The target, a sporulation related domain protein from Calidithermus terrae: MARGFAGAQVYRGARPAAQPAQPAPQAQPSAAPRYVQVGAFKTQASADALLEKLRSEGLPVVLVKDGSLLKVRVGPLGEGREEVVARLKALGLPTLAVP

The starting design, a 71-residue minibinder: MAKKKKKKKKKKKKKVKKVKKLYRELAKAGPDALAMFFEMEDGVDDFLEQMEPKMLDQQIKLLKEKIKKKK

Co-folded model of the target and the binder:
């Protein structure tokens, strides 16, 4: 049952039968969060430099500390991931997809 | 002795070294994201080795073009 519009047409009549499609339209987890790793550094200064550059480009950037490394990852990304990857490549950065 | 495994691994390491060499060449041409990347510590090799060979080939092509524009 496709109720295309929430809200405006909710009153198409009574509610459907008592056992509608209940289901578990548990939001399919749309996809695992997607990140693109573009660097790994042992120093905060190097990680901050790349992070600042990427944030000035308008990209969502996180640092992930993994032992002695600070990994620079762009994300979370959804439908725009391919455009972001293309931009990162244009900057000269390697791009590694991380689930 | 079957050297196919060794040949494949050696071929990928060659691509990783090529990418690093191109980043070094680009850094000589001027400041860029490459300069920040080239100052990466030992994590860079492991990071690049996780990339697929096809992606490494694309990176090599992109870096060669960027170097050409800087010269």

The site spanned the target's Q37–F41 strand, the neighboring loop and helix, and the stretch from K89 to L96. At the start, the binder's F47 lay across that strand and the target's P94 and L96, while its Y23, Q59 and K66 hydrogen-bonded to the target backbone at G92 or A90. All structures and outcomes here came from computation, and none was confirmed by experiment. Every substitution was in the binder.

The first mutant, M36E, V44T, M51F and Q59R, was expected to be a much weaker binder than the starting baseline. The model could not place it with confidence. M51 and Q59 had both rested on the target's P94, where larger side chains may have fitted poorly.

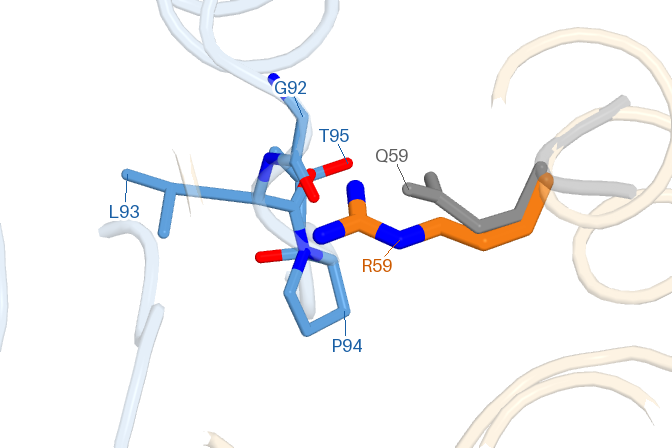
Q59R near the target's G92, L93 and P94, with the old side chain gray, the new one orange and the target blue. Here and below, any dashes link polar atoms that lie close in one sampled model; the text goes by what most predictions agree on, which may be fewer bonds.

Y23F, E41L and F47H together underperformed badly in silico, yielding no reliable pose. The first two removed groups able to hydrogen-bond to the target backbone at G92 and K42. The third put a smaller, more polar ring where phenylalanine had made broad contact.

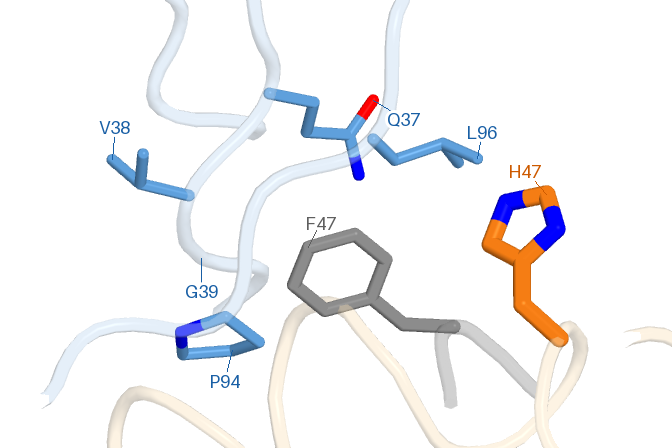
F47H beside the target's Q37–G39, P94 and L96.

With G43W, F47L, Q50R and Q59M, the design was far less likely to bind, by the model. Its placement became uncertain. Tryptophan added bulk where glycine had grazed the target's L69, leucine gave up F47's flat ring, and methionine could not replace Q59's hydrogen bond.

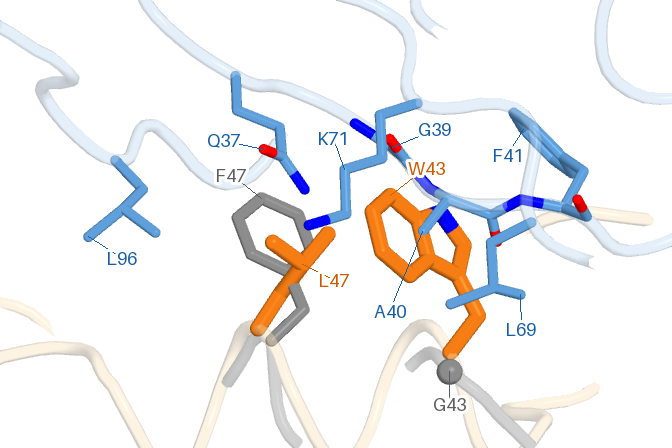
F47L and G43W near the target's G39, A40, F41 and L69.

A mutant carrying Y23M, E39L, E41V and K66I also fell far below the baseline in silico. No dependable complex emerged. Y23, E41 and K66 had each hydrogen-bonded to the target backbone, which their nonpolar replacements could not do.

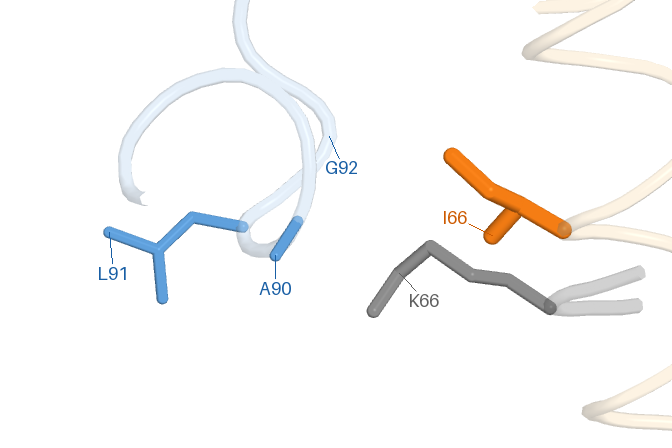
K66I next to the target's A90, L91 and G92.

M36I, M40D, D46E and K71Q were expected to make a stronger binder, and became the baseline. Among these positions, the only new steady contact came from E46 in the third helix, whose longer side chain reached the target's L69. That did little to explain the gain.

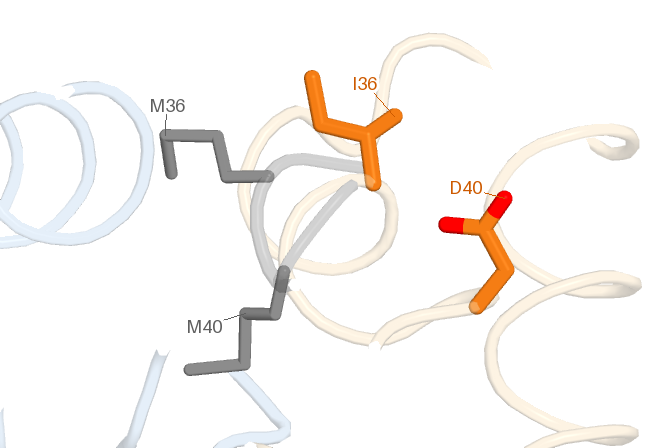
M40D and M36I, with no target residue close enough to draw.

The model rated Y23L, F37Y and G43E much less likely to bind. It found no convincing pose. Leucine lacked Y23's hydroxyl, while F37, in the second helix, had leaned on the target's F41, where an added hydroxyl may have been unwelcome. Glutamate also brought charge and bulk near the target's A40.

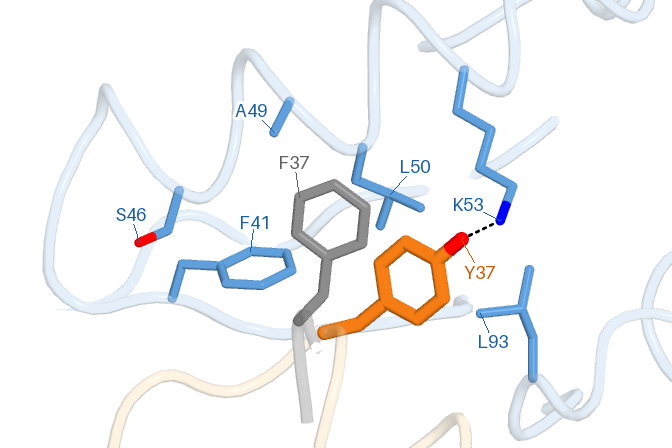
F37Y among the target's F41, L50 and L93.

Combining F47D, Q50N and L62M gave a far weaker expected binder. The docking was unresolved. Aspartate put a small, charged group where F47 had covered the target's strand, P94 and L96, probably a costly trade. Asparagine also shortened the side chain that had reached the target's L96.

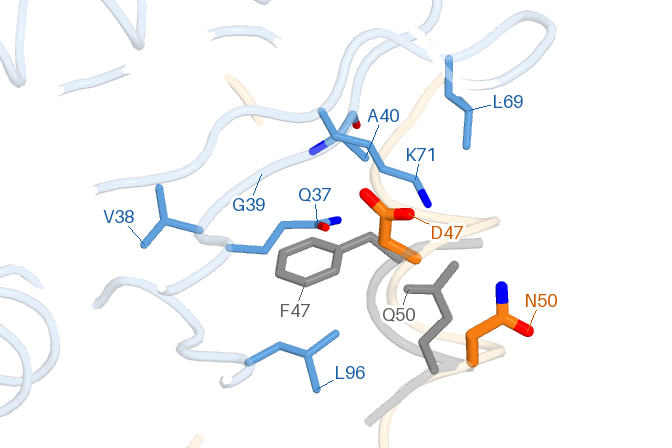
F47D and Q50N near the target's Q37–A40 and L96.

F47Y, Q59L, L63K and K66Q underperformed by a wide margin in silico, again without a trustworthy pose. Tyrosine kept F47's ring but added a polar tip. The other substitutions all altered fourth-helix residues around the target's G92, and Q59L removed a hydrogen bond there.

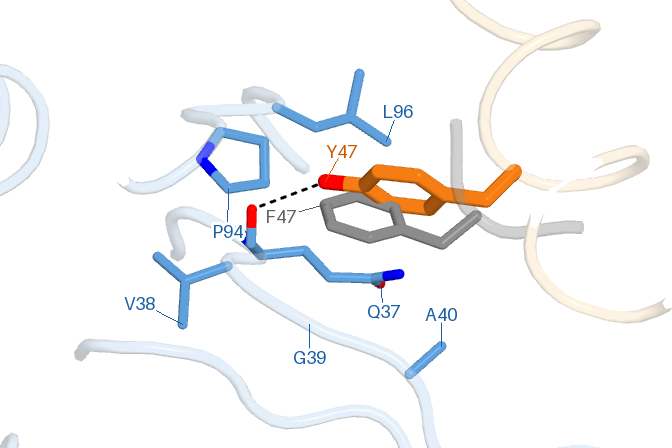
F47Y against the target's Q37–A40, P94 and L96.

The mutant with K14A, A33I and L62I was more likely to bind, by the model, and all three were kept. A33 had made no steady contact, whereas the larger I33 packed against the target's helix at A49 and K53, plausibly widening the interface. I62 stayed on the target's K89, and A14 made no lasting contact. The binder's I36, F37 and Q58 also gained contacts, with the target's S46, G39 and K89 respectively.

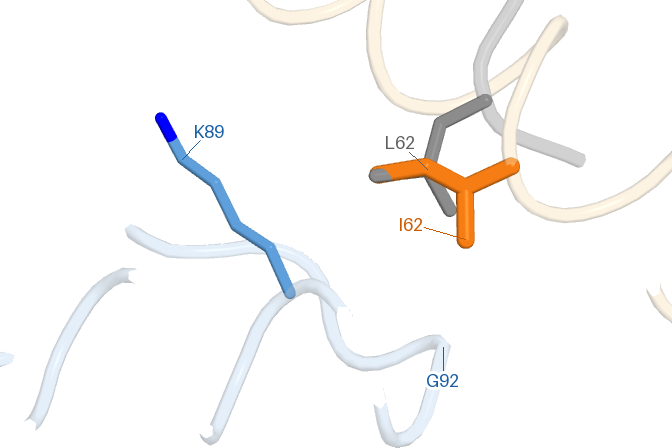
L62I beside the target's K89 and G92.

I33E, F37E, E46K and L63F produced a much weaker expected binder. The model settled on no clear arrangement. F37 had been nestled against the target's G39, F41, L93 and P94, and burying a carboxylate among such nonpolar neighbors would probably be costly. I33's hydrophobic side chain was lost too.

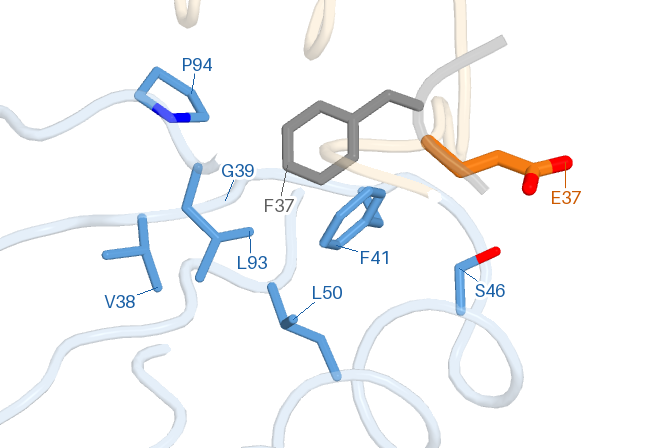
F37E near the target's F41, L50, L93 and P94.

Next came L48Y, Q50I, M51A and Q59H, which strongly underperformed in silico. Their complex was too uncertain to read. All four original residues had touched the target's P94 or L96, so enlarging L48 while trimming M51 may have spoiled the fit there.

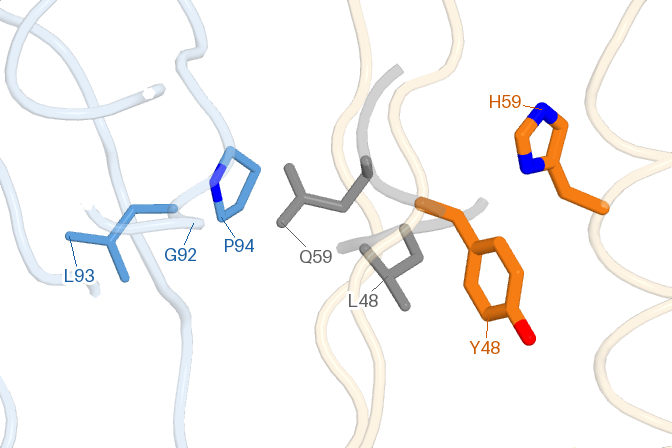
L48Y and Q59H by the target's G92, L93 and P94.

K20V, Q58E and Q59H outperformed the baseline in silico and replaced it. E58 turned a hydrogen bond with the target's K89 into a salt bridge. H59 kept the bond to the target's G92 backbone and extended its packing from P94 to G92 and L93, while V20 had no steady partner. Q59H had also been in the previous mutant, suggesting that the trouble there lay with its companions.

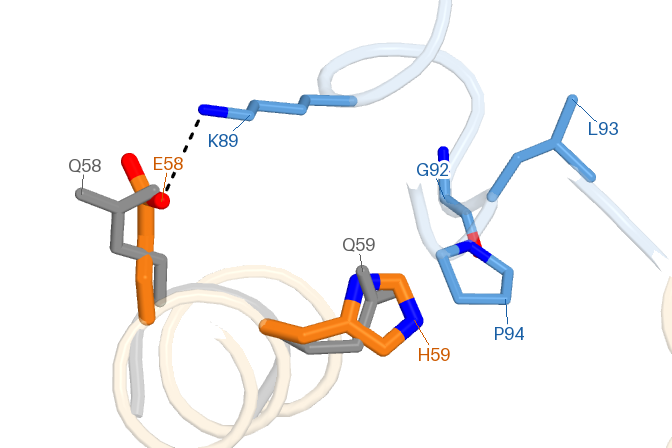
Q59H and Q58E with the target's K89 and G92–P94.

By the model, I33L, F37W, F47Y and M51R left the design far less likely to bind. No pose was credible. Both interface phenylalanines had grown and gained polar groups, and a charge had replaced the methionine on the target's P94 and L96. Any of these could have disturbed close packing.

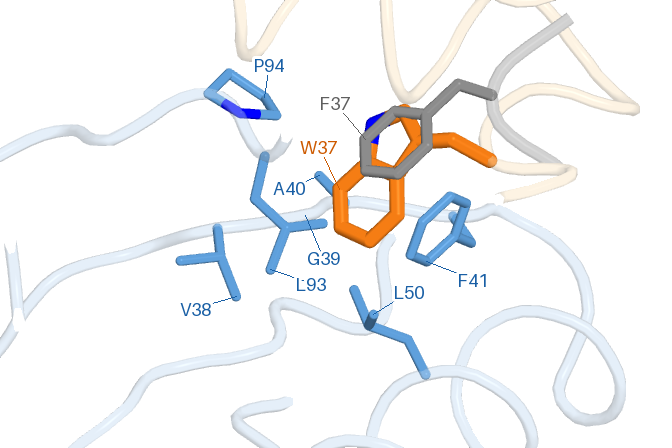
F37W near the target's G39, F41, L93 and P94.

A large drop in expected binding followed I33L, I36K, E46F and E58R. The binder's position became ambiguous. Lysine put a charge where I36 had met the target's F41 and S46, and arginine swapped the salt bridge with the target's K89 for likely repulsion.

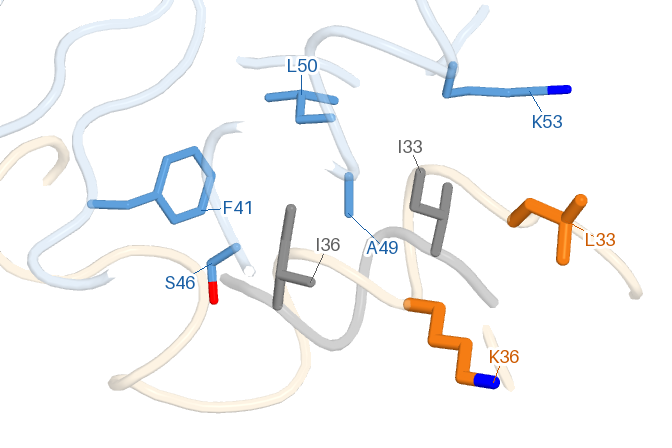
I33L and I36K facing the target's F41, S46, A49 and K53.

F37M, V44L, Q50S and K66M fared far worse than the baseline in silico. M37 still touched the target's G39, L93 and P94 but lost F41. L44 also lost that ring, along with V44's backbone-to-backbone hydrogen bond to the target's A40. S50 scarcely reached the target's L96, and M66 kept its packing but dropped the bond to the target's A90. The binder's I33 shifted from the target's A49 toward L50, L54 and L93, evidently without making up the loss.

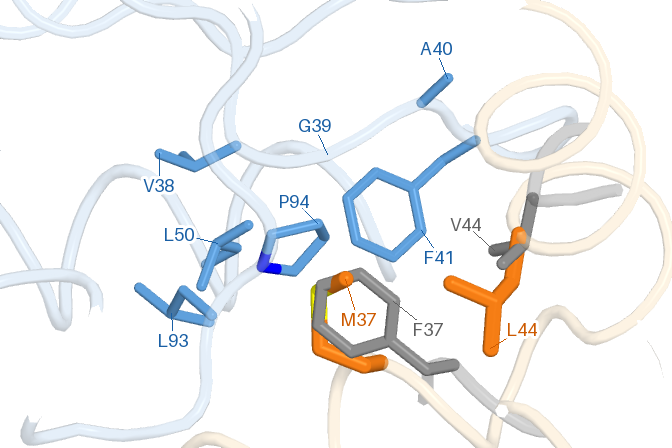
F37M and V44L around the target's G39, A40 and F41.

K7G, K18R, V19I and E65R gave a stronger expected binder and formed the new baseline. None of these positions, in the first and fourth helices, held a steady target contact before or after, so the contacts offered no explanation.

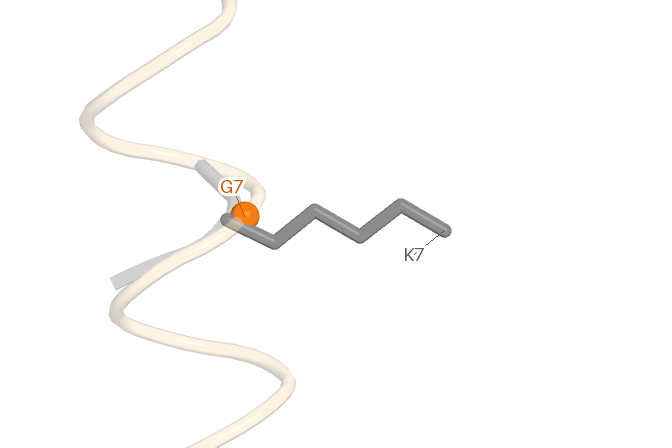
K7G, with no target residue near enough to show.

With I36V, D40N, M55Y and L63M, binding was much less likely, by the model. In the baseline, the loop residue D40 had by now formed hydrogen bonds to the target's K42 backbone, T43 and S46. N40 retained only S46, perhaps because an amide accepts hydrogen bonds less well than a carboxylate. The smaller V36 left the target's F41 and S46 for A49. Y55 found no steady partner, and M63 stayed on the target's G92.

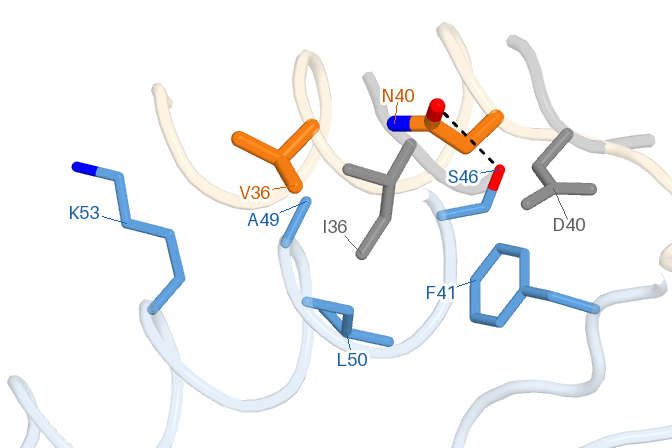
D40N and I36V near the target's F41, S46 and A49.

The best design overall was the baseline completed by K7G, K18R, V19I and E65R, which far outperformed the start in silico and had a confidently predicted interface: MAKKKKGKKKKKKAKVKRIVKLYRELAKAGPDILAIFFEDEDGVDEFLEQMEPKMLDEHIKILKRKIKKKQ

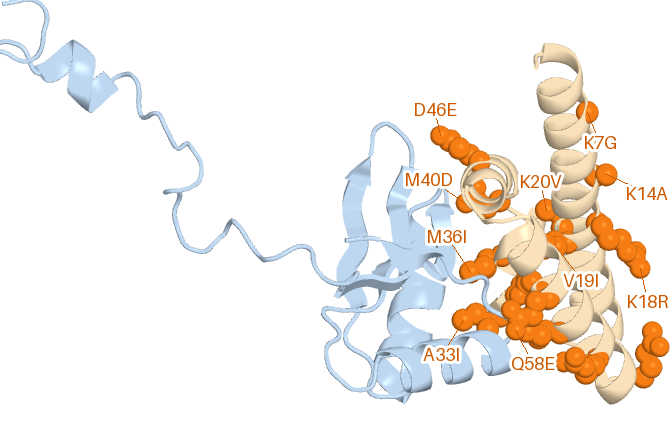
The final complex, with the target pale blue, the binder pale orange and side chains that differ from the start as orange spheres.

Because substitutions always came in groups, each position's role remained an inference. The predictions favored a hydrophobic center: binder F37 against the target's F41, L50, L93 and P94, and binder F47 across the target's Q37–A40 strand, P94 and L96. Around these, they favored the binder's I33 and I36 on the target's helix, V44 at the strand edge, and L48, Q50 and M51 over the target's P94 or L96.

At the rim, they favored polar partners: binder D40 for the target's K42–S46 stretch, Y23 and H59 for its G92 backbone, K66 for its A90 backbone, and an acidic E58 for its K89. The changes to avoid, by the model, were replacing either central phenylalanine, even with another aromatic, putting charge into the nonpolar contacts, and removing the groups that hydrogen-bonded to the target's backbone.